The target is YggL, a 50S ribosome-binding protein from Kingella.

Target sequence: MMPIYHRSISNHRLKKLNSRQRKKFHLGEFTCLDFSVKGALLPKFHNTKSTTLFMDNLIDFIENHKIHMGGSIHLENGDFELIFDHKRTLTLQDKDLIINWLMKRYDVAQLVSSDLFNAYYGDVSAYEIYPHIHK

Starting minibinder: MRVILLEASPDRLRFLLVDARGREHLVFVSFLEDEREAAREILRLLFEAVERNPGPPEPSADPSAIAIRLFRAIRRRRRSGDPLDDPADLFR

This is the structural model for those sequences.
């Protein structure tokens, strides 16, 4: 049985695994993807009540779409860093949905987002900057 | 650093991390049903590490990094049963 935690698996090794092994190890067609965002709220929302409201709204939104999240927000300066996940895998549609929701928020001032990366074997390599979308 | 548990339910954790300057970070972690045992173990280890180190945390102890590491550790532990790295690493 192939060890579970390796940084990369070659195509040659993937072809030697059966479907049950690939599913157990989240490889090949069973790959799971996540993505991460960093951002900040506008200064007028740098307080505990506003930061809590932002997080509660985000949580409600993603739960309605069966998306899971981990991360934090600084209650007094509004800086946030979040990672999004889905039971099976996140898709580009899921990422676009979340990014669009965040960009339409009245309280978000800054937003950068990673590409999709492997939930088990990958990590963030770079962030894409999303322009400031309010006045 | 102090940890204050705000919510522990079957599918989510919410807590405050209070850094050495008293700044508060709201941490939210949701997890799958088959991750619950791993989440409980990691949370227990987190609180034990905080209790063992009551003084100010190392300067590299970033609450957002801790939250991300916690979330990913829960996912990765379910997959293989591999031992979590030292729980104190969550504070580095």
């Amino acid at each position: 049985m192939m060890p579970i935690y390796h940084r990369s698996i070659s195509n040659h090794r993937l072809k030697k695994l059966n479907s049950r092994q690939r599913k157990k190890f989240h490889l090949g067609e069973f790959t799971c993807l996540d993505f991460s965002v960093k951002g900040a709220l506008l200064p007028k929302f740098h307080n505990t009540k506003s930061t809590t409201l932002f997080m509660d709204n985000l949580i409600d939104f993603i739960e309605n779409h069966k998306i899971h999240m981990g991360g934090s927000i600084h209650l007094e300066n509004g800086d946030f860093e979040l990672i999004f996940d889905h039971k099976r895998t996140l898709t580009l549609q899921d990422k676009d949905l979340i990014i669009n929701w965040l960009m339409k928020r009245y309280d978000v001032a800054q937003l950068v987002s990673s590409d999709l990366f492997n939930a088990y074997y990958g990590d963030v390599s770079a962030y894409e900057i999303y322009p400031h979308i309010h006045k | 650093m102090r940890v204050i548990l705000l919510e522990a339910s079957p599918d989510r954790l919410r807590f405050l991390l209070v850094d050495a300057r008293g700044r508060e970070h709201l941490v939210f972690v949701s997890f799958l049903e088959d991750e619950r045992e791993a989440a409980r173990e990691i949370l227990r280890l987190l609180f034990e590490a905080v209790e063992r180190n009551p003084g100010p945390p190392e300067p590299s102890a970033d609450p957002s990094a801790i939250a991300i590491r916690l979330f990913r550790a829960i996912r990765r532990r379910r997959r293989s049963g591999d031992p979590l790295d030292d729980p104190a690493d969550l504070f580095r």

All structures and outcomes here are computed by a structural model, so they are plausible predictions that no experiment has checked.

The first variant swaps binder Arg72 to Tyr. From the second helix, this arginine rests on target Ile83, forms a salt bridge with Asp123 and hydrogen-bonds to the backbone of Asn118, Ala119 and Gly122. Were the binder to take on this swap, the predicted result would be no real change in binding. Tyrosine keeps the Ile83 contact and trades the rest for a hydrogen bond to target Asp34, which may compensate. The starting design remains the parent, the best design so far.

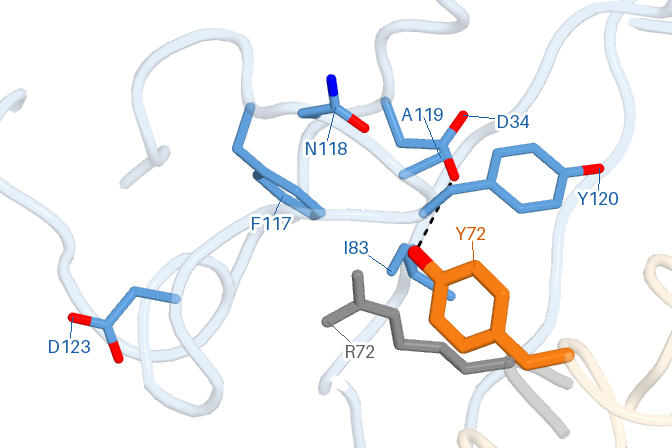
Arg72 to Tyr near target Asp34, Ile83 and Asp123, with the old side chain gray, the new one orange and target residues blue. Each close-up shows one of several predicted models, with close polar atoms joined by dashes; a bond that most other predictions lack is treated as absent in the text.

Next is Leu32 to Glu, in a binder loop where the leucine lies against target His68 and Lys87. In the model, this variant performs better than the parent. Glutamate stays against His68 and adds a hydrogen bond to it, which leucine's side chain cannot make and which probably explains the gain. Glu32 is carried forward in the new parent.

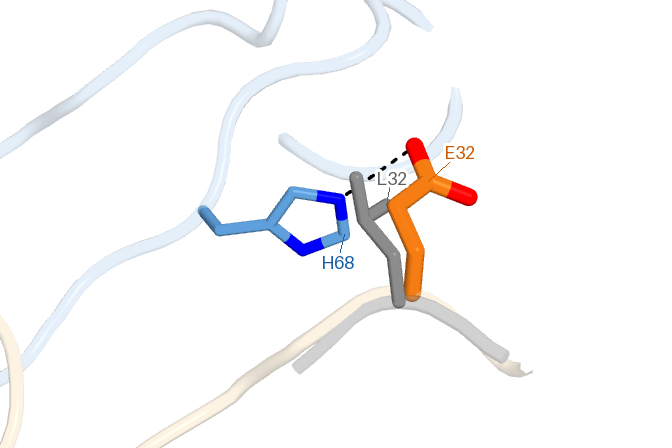
Leu32 to Glu beside target His68, with the old binder laid onto the new pose.

Binder His25, on the third strand, leans on target His74. Swap His25 to Val and the binder is expected to bind much like the parent. Valine, well suited to strands, covers the same histidine, so this contact apparently needs no imidazole ring. The parent stands.

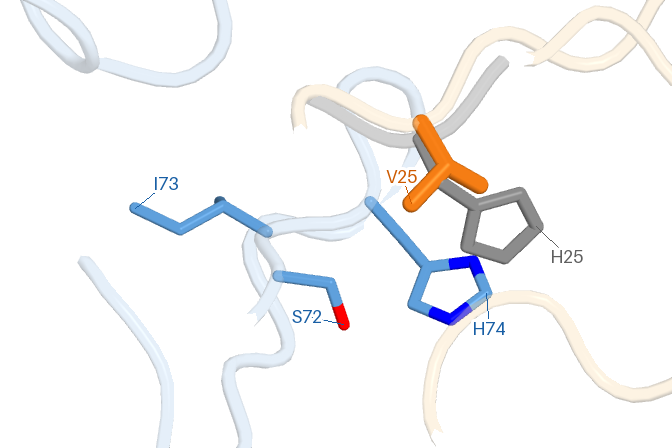
His25 to Val beside target Ser72, Ile73 and His74.

Now take His25 to Gln, Ala67 to Tyr and Arg79 to His together. Binder His25 touches target His74, Ala67 sits on Gly71, and Arg79 contacts His26 while hydrogen-bonding to Tyr120 and the backbone of His86 and Lys87. This variant is predicted to lose affinity. Gln25 adds a hydrogen bond to target Ser72 and Tyr67 spreads over Gly70 to Ser72, but His79 reaches only His26. Arginine's lost bonds are a plausible cost, though no swap is tested alone, and none is kept.

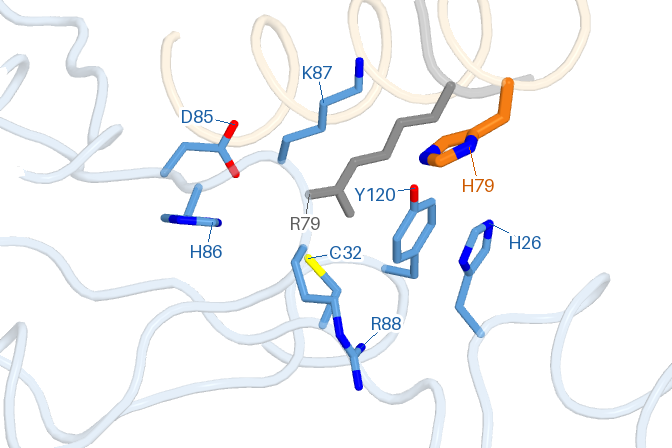
Arg79 to His near target His26, His86, Lys87 and Tyr120.

Phe71 to Tyr alters a ring on the binder's second helix that covers target His68, Met69, Gly70, Ile83 and Asp85. Were the binder to adopt it, the modelled result would be a loss of binding. Tyrosine keeps all those contacts and even hydrogen-bonds to Asp85, so the contacts do not explain the loss. Perhaps burying a hydroxyl costs more than the bond repays. Phe71 stays.

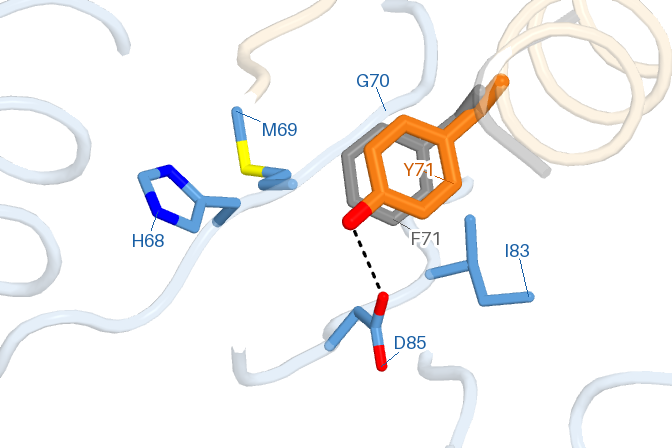
Phe71 to Tyr among target His68, Met69, Gly70, Ile83 and Asp85.

Val27 to Ala shortens a residue on the binder's third strand that only grazes target Gly71 and Ser72. Against the target, this variant is computed to perform on par with the parent. Alanine settles against Ser72, suggesting that valine's extra bulk contributes little. The parent is unchanged.

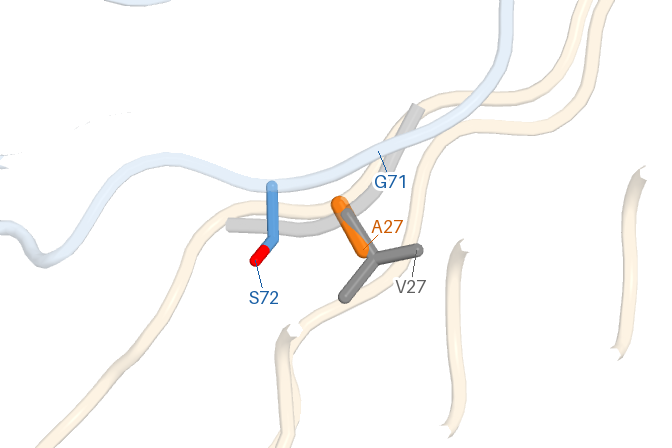
Val27 to Ala beside target Gly71 and Ser72.

Binder Arg12, on the second strand, forms salt bridges with target Asp56, Asp60 and Glu63 and lies along Ile59. Swap Arg12 to Ile and the prediction is a weaker binder. Only its Ile59 contact survives. This face of the target helix is acidic, and a hydrocarbon side chain likely leaves those charges poorly matched. Arg12 stays.

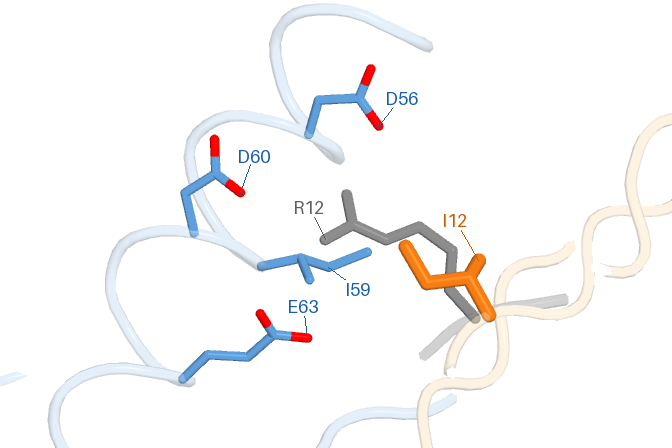
Arg12 to Ile facing target Asp56, Ile59, Asp60 and Glu63.

Consider Arg14 to Asn, Ser30 to Lys and Phe31 to Thr in combination. Binder Arg14 pairs with target Asp56, Ser30 hydrogen-bonds to the backbone of Met69, and Phe31 brushes His68. This variant is expected to lose a great deal of affinity. Asn14 gives up the salt bridge, and Thr31 remains marginal. Lys30 keeps the backbone pairing but loses serine's side-chain bond, and it engages target Glu63 while binder Arg12 lets go of it. Binder Glu32 also loses its hydrogen bond to target His68. The damage may be cumulative and cannot be assigned to one swap. All are dropped.

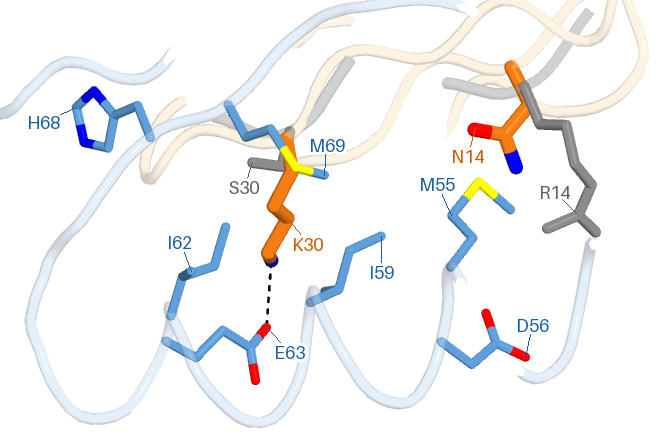
Ser30 to Lys and Arg14 to Asn near target Asp56, Ile59, Glu63 and Met69.

Another variant combines Asp11 to Glu, Leu26 to Glu and Arg78 to Lys. Binder Asp11 sits near the like charge of target Glu63, Leu26 touches Thr51 and Leu75 and pairs with the backbone of Ile73, and Arg78 has no lasting partner. Were the binder to take on all three, predicted binding would hardly change. Glu11 is still near Glu63, and Lys78 remains free. Glu26 loses Thr51 but keeps Leu75 and the backbone bond, which may matter more than its side chain. The parent stands.

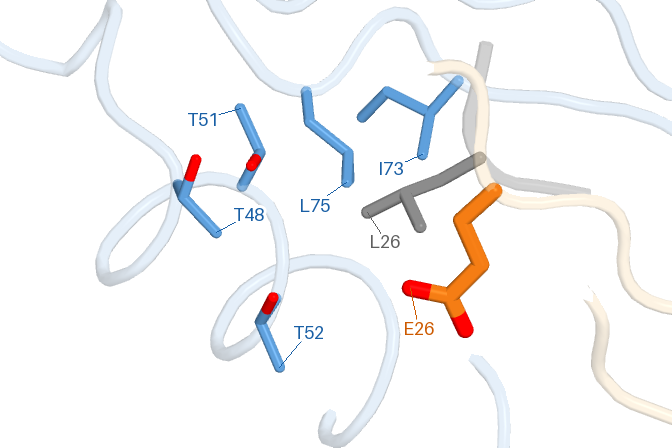
Leu26 to Glu near target Thr51, Ile73 and Leu75.

Glu32 to His replaces the binder's hydrogen-bond partner for target His68. In the model, this variant performs worse than the parent. Histidine touches target His68, His86 and Lys87 and bonds to the Lys87 backbone, but its side chain makes no hydrogen bond to His68. That particular bond seems worth more than broader contact, and Glu32 stays.

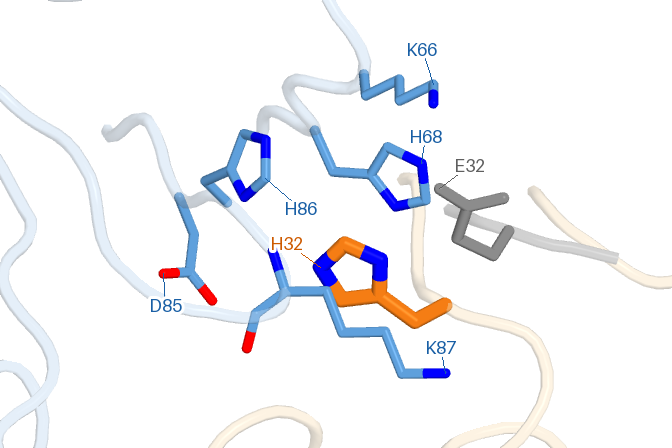
Glu32 to His near target His68, His86 and Lys87.

The next swaps are Phe28 to Thr, Ile42 to Ser and Arg78 to Ala. Binder Phe28, on the third strand, lies against target Thr52, Met55 and Ile59 and pairs with the backbone of Gly71. The other two, both helical, have no stable target contact. Swap in all three and the binder ends up stronger, by prediction. Thr28 retains Met55 and the backbone bond, while binder Val29 now meets target Gly70 and binder Arg79 forms a salt bridge with target Asp85. A smaller, strand-favoring residue may let the chains seat better, but the credit belongs to the set. All three enter the new parent.

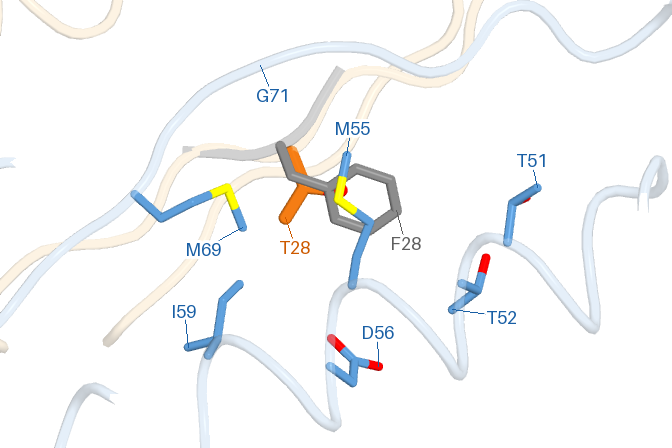
Phe28 to Thr near target Thr52, Met55, Ile59 and Gly71.

Asp11 to Thr removes the binder loop's negative charge near target Glu63. This variant is predicted to keep roughly the parent's affinity. Threonine scarcely reaches Glu63, and binder Arg76 and Arg79 lose hydrogen bonds to target Tyr120. Any repulsion relieved is probably small or offset, and the swap is not kept.

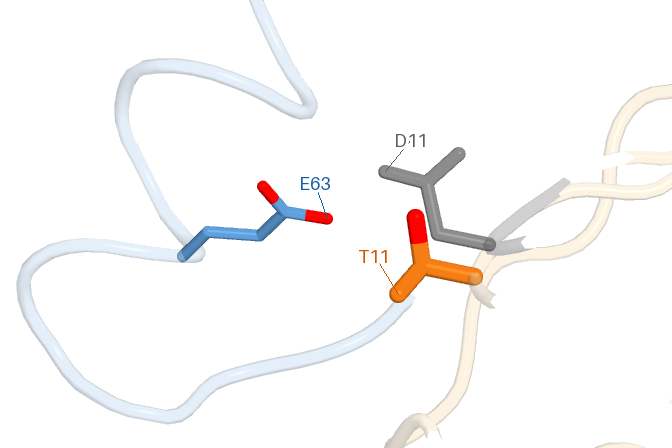
Asp11 to Thr beside target Glu63.

Pro56 to Asp changes a binder loop residue with no regular target contact. Were the binder to adopt it, the computed result would be about the same binding. Aspartate finds no partner either, presumably being too far from the interface. The parent stands.

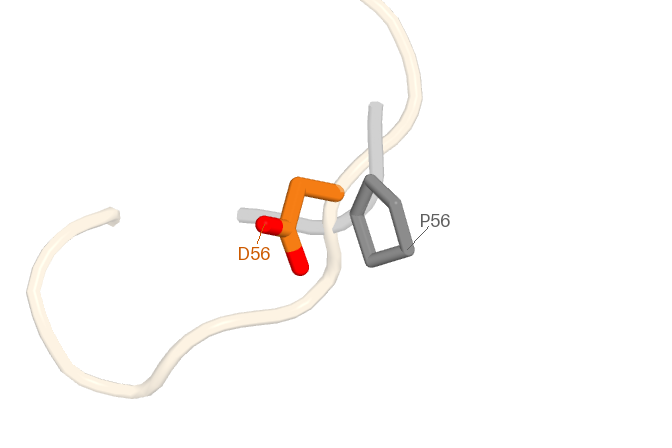
Pro56 to Asp, with no target residue close enough to draw.

Asp11 to Thr and Pro56 to Asp now appear together with Leu84 to Ile. Of these binder loop residues, only Asp11 is near the target, at Glu63. The variant is modelled to perform on par with the parent. Thr11 only skims Glu63 and the others remain unengaged, which likely explains the flat result. None is carried forward.

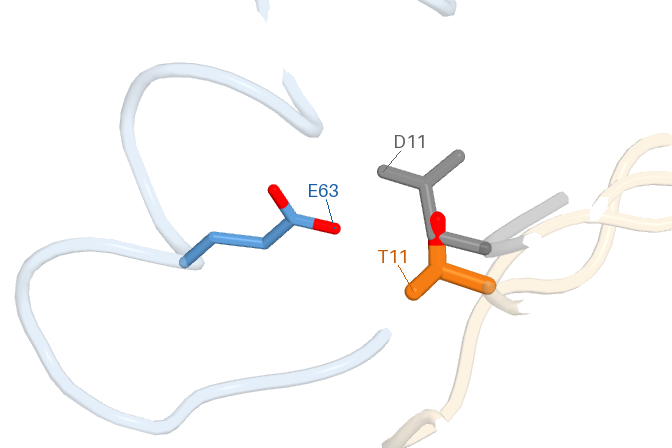
Asp11 to Thr, from the combined variant, beside target Glu63.

Binder Glu32 both touches and hydrogen-bonds to target His68. Swap Glu32 to Ser and the binder is expected to bind about as well as the parent. Serine hydrogen-bonds to target His68 and Lys87. Read alongside leucine and histidine, this suggests that the position needs a bond to His68 more than a negative charge. The parent keeps glutamate.

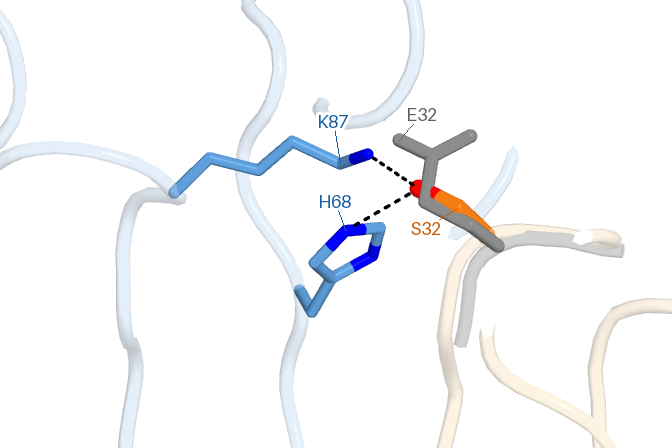
Glu32 to Ser beside target His68 and Lys87.

Phe31 to Gly removes a binder loop side chain that makes only glancing contact with target His68. This variant is predicted to lose affinity. Glycine barely meets the target, but other contacts shift. Binder Glu32 trades its hydrogen bond to target His68 for a salt bridge with Lys87, binder Arg12 loses target Glu63, and binder Val29 leaves target Gly70. Phenylalanine may steady the loop and so position its neighbors. It stays.

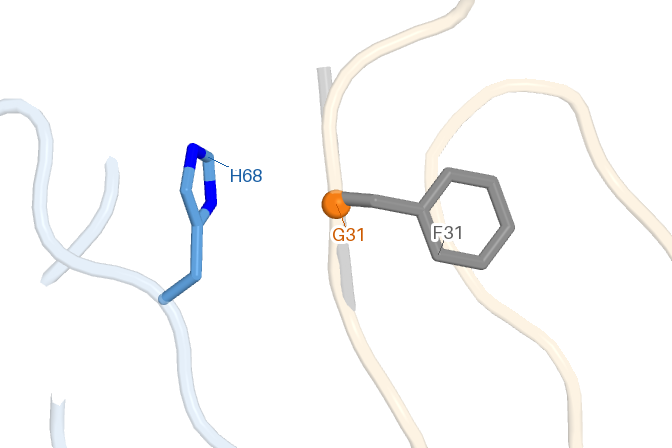
Phe31 to Gly near target His68.

Now combine His25 to Ser, Phe31 to Trp and Arg75 to Leu. Binder His25 rests on target His74, Phe31 grazes His68, and Arg75 forms a salt bridge with Asp85. Were the binder to take on these swaps, the predicted result would be weaker binding. Ser25 hardly reaches His74, Trp31 remains peripheral, and Leu75 touches Asp85 without balancing its charge. The lost salt bridge is a reasonable suspect, although the swaps are not separated. The parent stands.

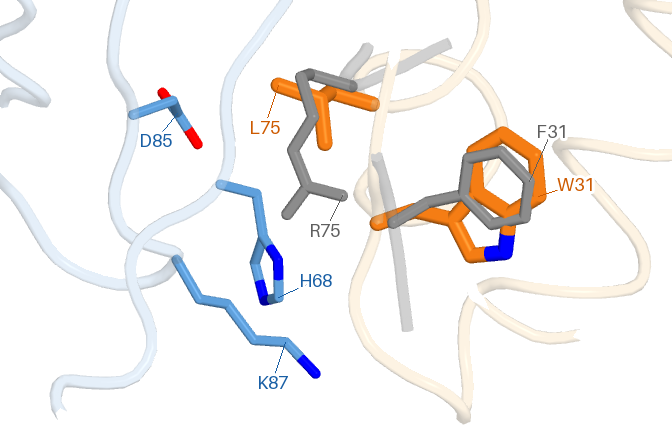
Arg75 to Leu and Phe31 to Trp near target His68, Asp85 and Lys87.

Ser64 to Gln lengthens a residue on the binder's second helix that hydrogen-bonds to target Glu81. In the model, this variant performs on par with the parent. Glutamine still touches Glu81 but bonds instead to the backbone of target Ser72 and Asp79, apparently an even exchange. Ser64 stays.

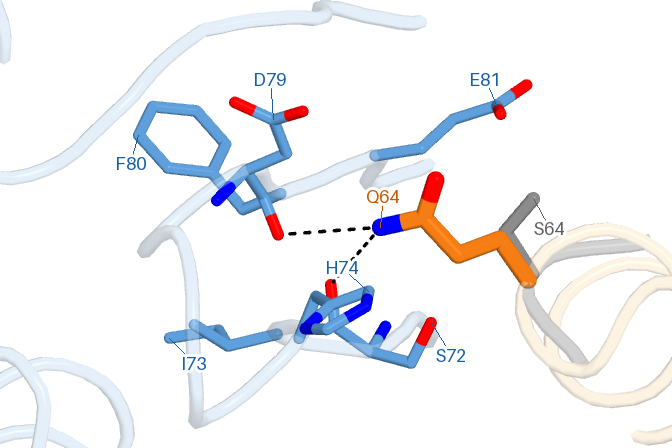
Ser64 to Gln near target Ser72, Asp79 and Glu81.

The best design overall carries Phe28 to Thr, Leu32 to Glu, Ile42 to Ser and Arg78 to Ala. It is predicted to bind far better than the start, with a confidently modelled interface.

Final sequence: MRVILLEASPDRLRFLLVDARGREHLVTVSFEEDEREAARESLRLLFEAVERNPGPPEPSADPSAIAIRLFRAIRRRARSGDPLDDPADLFR

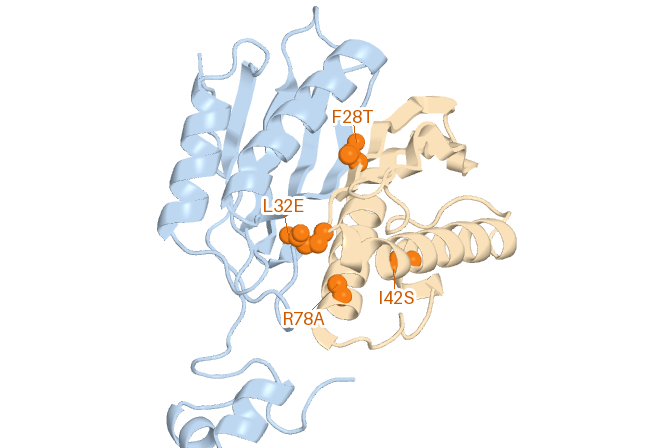
The final complex, with the target pale blue, the binder pale orange and side chains that differ from the start as orange spheres.

The predictions favor a binder whose third strand pairs, through positions 24, 26, 28 and 30, with the backbone of target Leu75, Ile73, Gly71 and Met69. Large hydrophobic side chains seem dispensable at binder positions 26 and 28. Beside that strand, the target's acidic helix favors arginine at binder position 12 and probably 14, while target His68 favors a hydrogen-bonding glutamate or serine at 32. On the binder's second helix, the model prefers phenylalanine at 71. Arginines at 75 and 79, facing target Asp85, also look worth keeping, though that evidence comes from combined swaps.

The changes to avoid, by these predictions, are a hydrophobic residue at binder position 12, tyrosine at 71, leucine or histidine at 32, and glycine in place of Phe31, which seems to support the interface while hardly touching the target.